# Shaping a nanobody against a Streptomyces receiver domain

An arginine stands out on a strand at the edge of this site, its long, positively charged side chain lying near a helix that offers threonine, leucine, alanine and aspartate. The target is a response regulator receiver domain protein from Streptomyces, and the binder is a nanobody of 125 residues. All structures and effects described here come from computation rather than experiment.

Target sequence: MHDVLLVEDDDVIRTATSLGLADHGYRVTAAADGLEGLRLFRESAPDIALLDVMLPGLDGVSLAGRIRAESGVPVLLMSARSDPVDVVLGLEAGADDYVTKPYDVGVLVARVRALC

Starting nanobody: QVQLVESGGGSVQAGGSLRLSCVASGDISSFNDVGWFRQAPGKEREGVAALIIVADYEYYADSVKGRFTVSLDNAKNTVYLQMNSLKPEDTALYYCAALKRPVYVLLKPEDYDYWGQGTQVTVSA

Residues are numbered sequentially along each chain, not by an antibody scheme. At the start, the nanobody's CDR2 loop rests Ala55 and Tyr57 on the target helix at Thr15 and Leu19. CDR3 follows the target strand that carries Arg27, with backbone hydrogen bonds from binder Tyr104 to target Val28 and from binder Pro102 to target Ala30. Each round mutates the baseline, the best design so far, and is compared with it.

## Round 1: Tyr57Lys + Val103Asn

Together, Tyr57Lys and Val103Asn are expected to reduce affinity sharply. In the baseline, Tyr57 of CDR2 lies against target Leu19, and Val103 of CDR3 against target Arg27. The variant has no reliable modelled pose. Both mutations put more polar groups at packing positions, which may be the cause, but their effects cannot be separated.

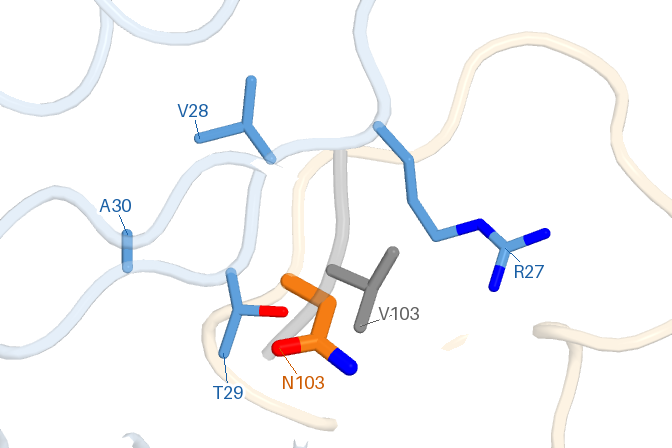
Val103Asn beside target Arg27, Val28, Thr29 and Ala30, with the old side chain in gray, the new one in orange and target residues in blue. Here and below, any dashes link polar atoms that lie close in one sampled model; a bond that most other predictions lack is treated as absent in the text.

## Round 2: Leu106Val

With Leu106Val, predicted binding is greatly reduced. Leu106 of CDR3 covers target Ala22 and Asp23, whereas the valine variant cannot be placed with confidence. Valine is also hydrophobic, but it branches right beside the backbone, and that shape may suit this part of the loop poorly.

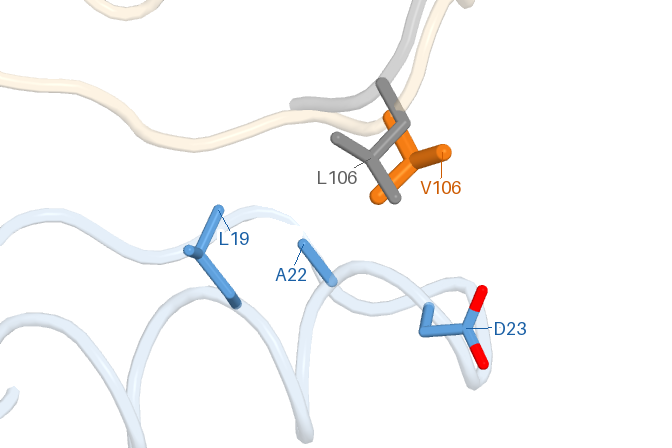
Leu106Val with target Leu19, Ala22 and Asp23.

## Round 3: Ile52Phe

Ile52Phe is expected to enhance affinity. Isoleucine at this CDR2 position only grazes target Leu19, while phenylalanine sits against both Thr15 and Leu19. Binder Val54 also gains contact with target Asp11, and binder Tyr104 with Thr15. The broad ring probably fills space over the helix that isoleucine leaves open. Phe52 joins the baseline.

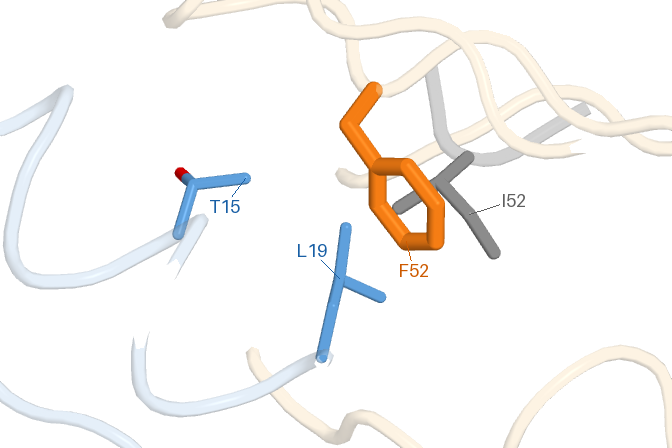
Ile52Phe with target Thr15 and Leu19.

## Round 4: Val54Asn + Leu106Ala

Predicted binding is greatly improved by Val54Asn + Leu106Ala, although both positions lose contact. In CDR2, Asn54 only brushes target Asp11, where valine packed. In CDR3, Ala106 keeps target Ala22 but releases Asp23. Meanwhile, binder Tyr59 settles onto target Leu19 and Asp23 and forms a hydrogen bond to the aspartate.

A plausible reading is that alanine makes room for this tyrosine without valine's awkward branch, though neither mutation is tested alone. Both are carried forward.

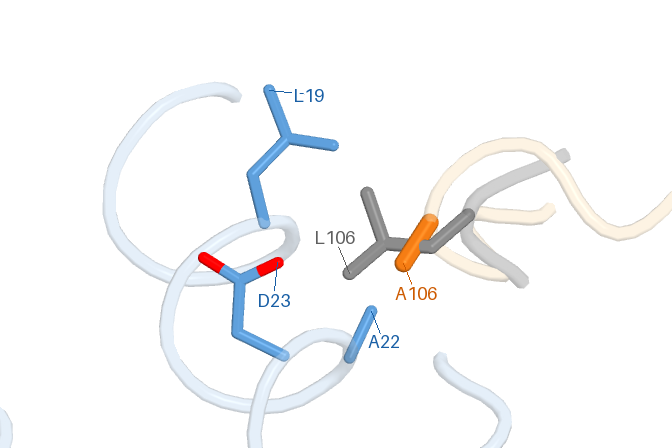
Leu106Ala with target Leu19, Ala22 and Asp23.

## Round 5: Phe52Thr

Phe52Thr is expected to reduce affinity severely. The ring that covers target Thr15 and Leu19 is gone, and no dependable pose emerges. Threonine is smaller and more polar than even the original isoleucine, which supports the idea that this position needs a broad nonpolar surface.

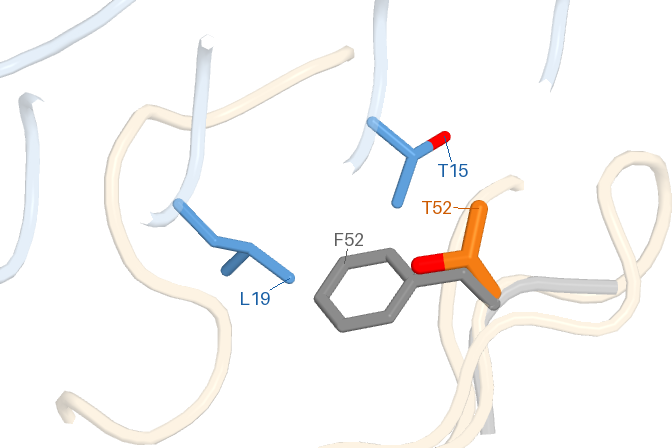
Phe52Thr, laid onto the earlier design's pose, with target Thr15 and Leu19.

## Round 6: Arg101Tyr

Arg101Tyr leaves predicted binding essentially unchanged. Arg101 of CDR3 sits near the like charge of target Arg27. Tyrosine removes that pairing and contacts target Thr29 and Leu40, while binder Tyr104 gains packing on target Val28. These apparently favorable changes bring no clear benefit, so the baseline keeps Arg101.

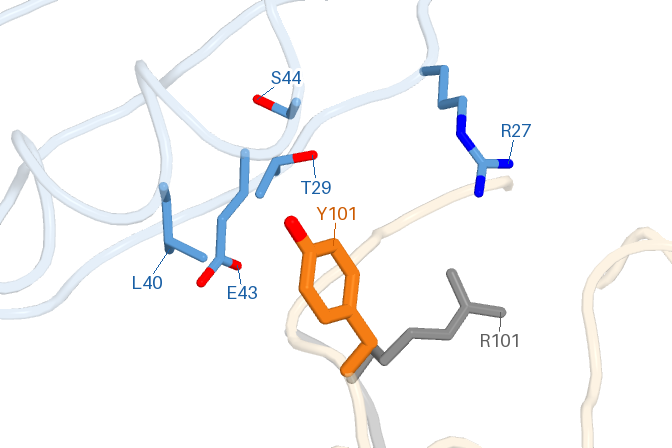
Arg101Tyr with target Arg27, Thr29, Leu40, Glu43 and Ser44.

## Round 7: Tyr59Asn + Pro102Thr

The pair Tyr59Asn + Pro102Thr is expected to reduce affinity by a wide margin. Tyr59 of CDR2 supplies packing on target Leu19 and a hydrogen bond to Asp23, while Pro102 of CDR3 bonds through its backbone to target Ala30. The variant's placement is uncertain. Asparagine lacks tyrosine's reach, and threonine lacks proline's rigidity, so either could be responsible.

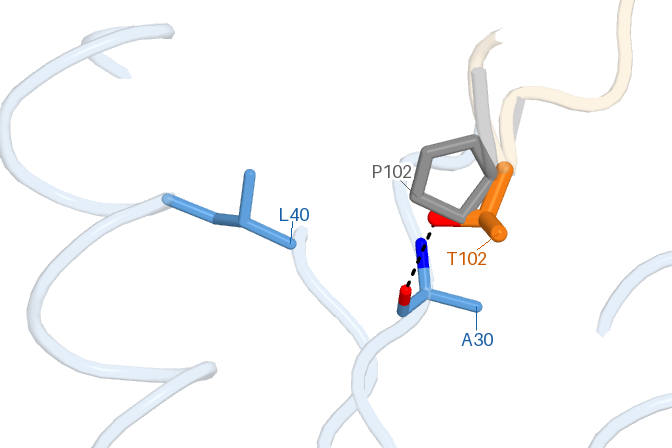
Pro102Thr with target Ala30 and Leu40.

## Round 8: Arg101Glu

After Arg101Glu, predicted binding is about the same. Reversing the charge could in principle attract target Arg27, but the glutamate forms no lasting contact with the target. Since positive, aromatic and negative side chains fare alike, position 101 seems to contribute little. Arginine stays.

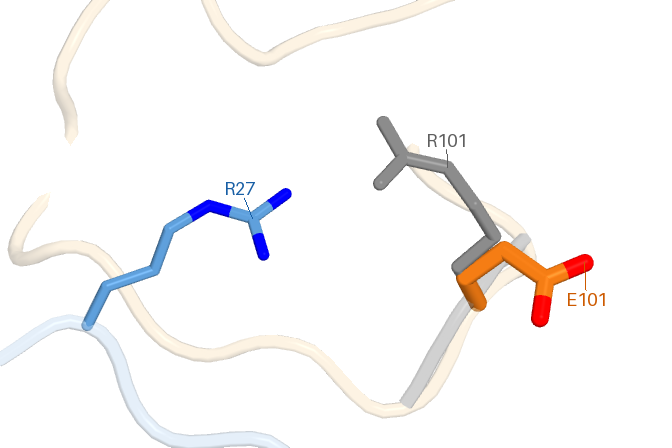
Arg101Glu with target Arg27.

## Round 9: Tyr59Trp + Tyr104Ile

Predicted binding is strongly reduced with Tyr59Trp + Tyr104Ile. In the baseline, Tyr104 of CDR3 spans helix and strand, touching target Thr15, Ser18, Leu19 and Ala30 while its backbone bonds to Val28. The variant finds no convincing pose. Isoleucine probably cannot cover that span, and tryptophan at 59 adds bulk while removing the hydroxyl suited to target Asp23. The loss cannot be assigned to one mutation.

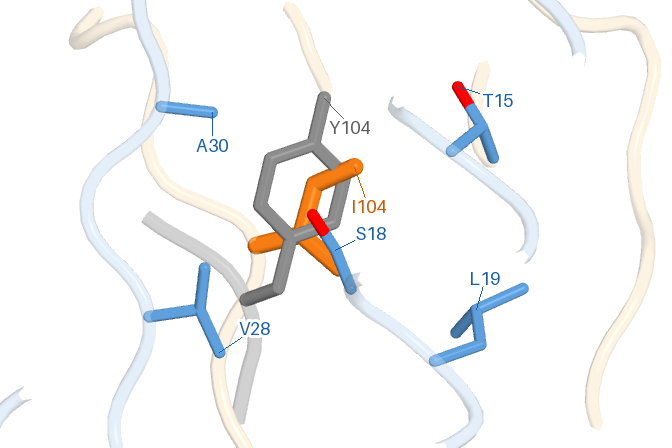
Tyr104Ile with target Thr15, Ser18, Leu19, Val28 and Ala30.

## Round 10: Phe52Ile + Asn54Ala

Phe52Ile + Asn54Ala is expected to reduce affinity substantially. The restored isoleucine touches target Thr15 but loses Leu19, and Ala54 skims target Asp11 much as asparagine does. The missing Leu19 contact agrees with the earlier results at position 52, though alanine may add to the loss.

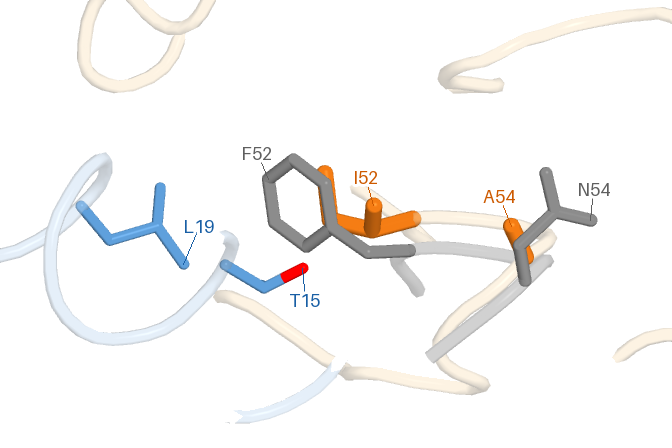
Phe52Ile + Asn54Ala with target Thr15 and Leu19.

## Round 11: Ala55Leu

With Ala55Leu, predicted binding is much reduced. Ala55 of CDR2 nestles against target Asp11, Val12 and Thr15, and the leucine variant yields no trustworthy complex. A methyl group appears to fill this space already, so a larger side chain probably pushes the loop off the helix.

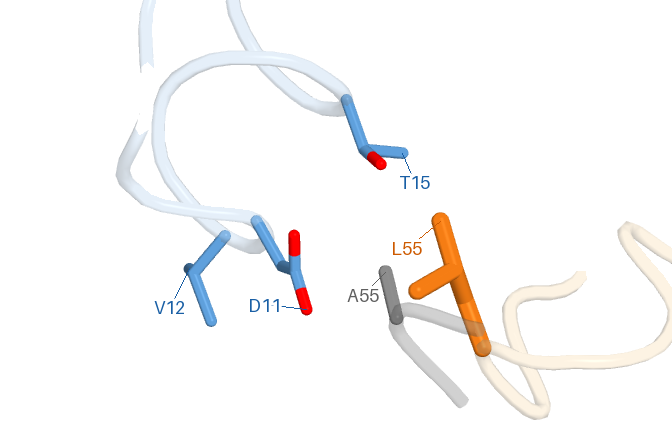
Ala55Leu with target Asp11, Val12 and Thr15.

## Round 12: Tyr59His + Val105Asp

Tyr59His and Val105Asp together are expected to reduce affinity steeply. Histidine shortens the side chain that reaches target Leu19 and Asp23, and aspartate replaces a CDR3 valine lying against target Arg27. Despite the chance of a salt bridge there, the complex is not confidently modelled. Every Tyr59 replacement so far accompanies a second mutation, so the case for tyrosine is suggestive only.

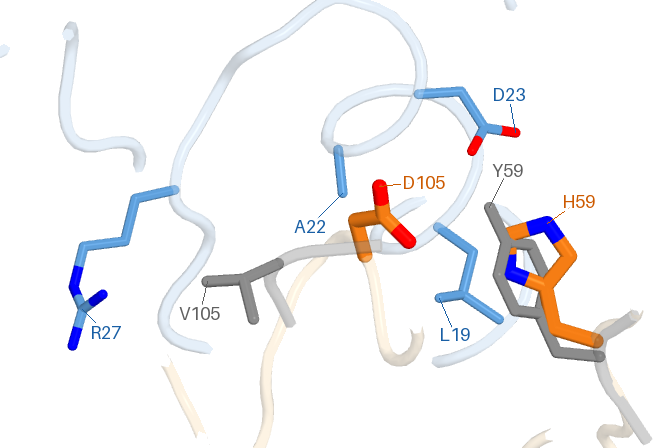
Tyr59His + Val105Asp, laid onto the earlier design's pose, with target Leu19, Ala22, Asp23 and Arg27.

## Round 13: Lys108Met

Lys108Met makes no appreciable difference to predicted binding. Lys108 of CDR3 lightly touches target Met1 and Gly25, and methionine holds no consistent contact. This position seems peripheral, and the baseline retains lysine.

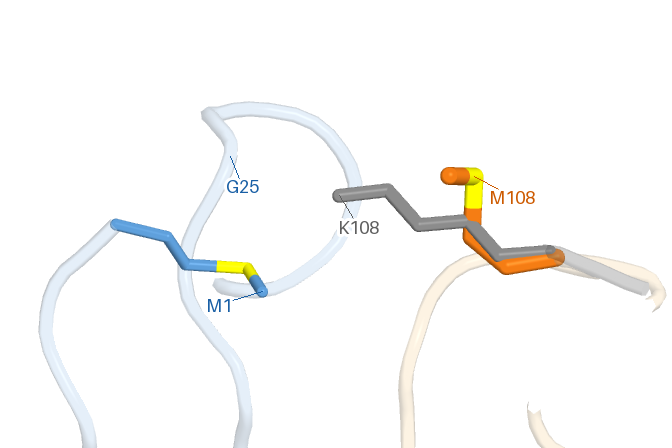
Lys108Met with target Met1 and Gly25.

## Round 14: Asn54Ala + Ala106Lys

Predicted binding is reduced by Asn54Ala + Ala106Lys. Ala54 now packs against target Asp11, and Lys106 keeps Ala22 while adding contact and a salt bridge with target Asp23. However, binder Tyr59 loses its packing on Leu19 and Asp23. As with leucine, a long side chain at 106 may compete with the tyrosine for space, although Asn54Ala could also contribute. Neither mutation is kept.

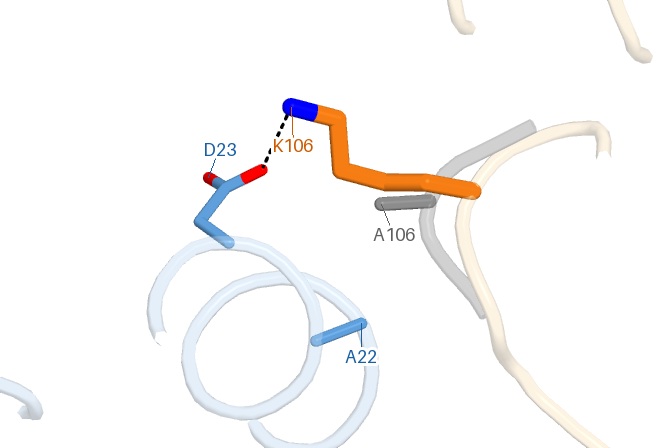
Ala106Lys with target Ala22 and Asp23.

## Round 15: Asp111Val

Asp111Val is expected to enhance affinity. Asp111 of CDR3 forms a salt bridge with target Arg27, which valine hardly reaches. Elsewhere, binder Pro102 gains packing on target Ala30, and binder Tyr104 on Val28. The loop may sit closer to the strand once released from the bridge, but the contacts do not fully explain the gain, since the Val28 contact also appears in round 6 without benefit. Val111 enters the baseline.

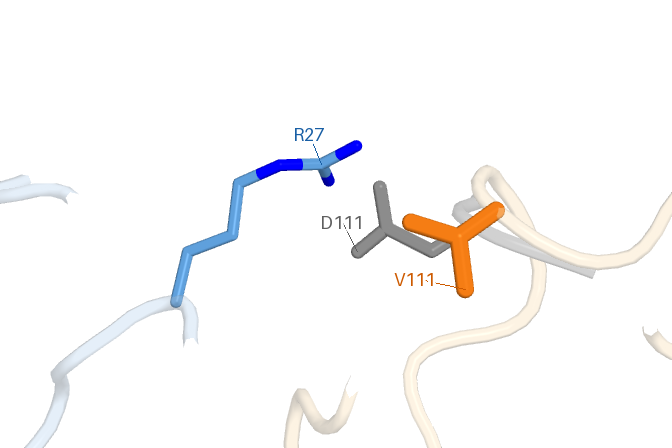
Asp111Val with target Arg27.

## What this target wants from a binder

The best design carries Ile52Phe + Val54Asn + Leu106Ala + Asp111Val. Its interface is modelled with confidence, and its predicted binding is greatly improved over the start.

Final nanobody: QVQLVESGGGSVQAGGSLRLSCVASGDISSFNDVGWFRQAPGKEREGVAALFINADYEYYADSVKGRFTVSLDNAKNTVYLQMNSLKPEDTALYYCAALKRPVYVALKPEVYDYWGQGTQVTVSA

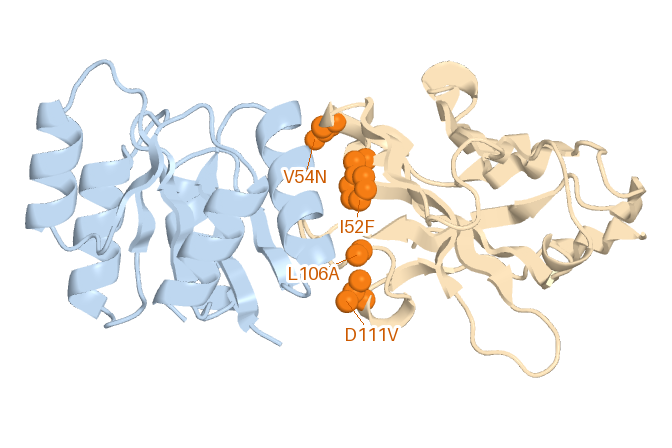
The whole final complex, with the target in pale blue, the binder in pale orange and the side chains that differ from the start as orange spheres.

The predictions favor aromatic side chains gathered around target Thr15 and Leu19: binder Phe52, Tyr57, Tyr59 and Tyr104. The evidence is most direct for Phe52, since the tyrosines are replaced only in paired mutations. Tyr59 also offers a hydroxyl to target Asp23. Beside these rings, the models prefer small residues, with alanine at binder positions 55 and 106, and Asn54 accompanies the best designs without its own role being isolated.

Along the target strand, the favored arrangement keeps the backbone bonds of binder Pro102 and Tyr104, with Val103 and Val105 lying against target Arg27. Binder positions 101 and 108 tolerate the changes tried.

The predictions argue against shrinking Phe52, enlarging Ala55, or placing a long or beta-branched side chain at 106. They also give little reason to pursue salt bridges: valine is preferred to aspartate at 111, and on this surface close packing appears to matter more than charge pairing.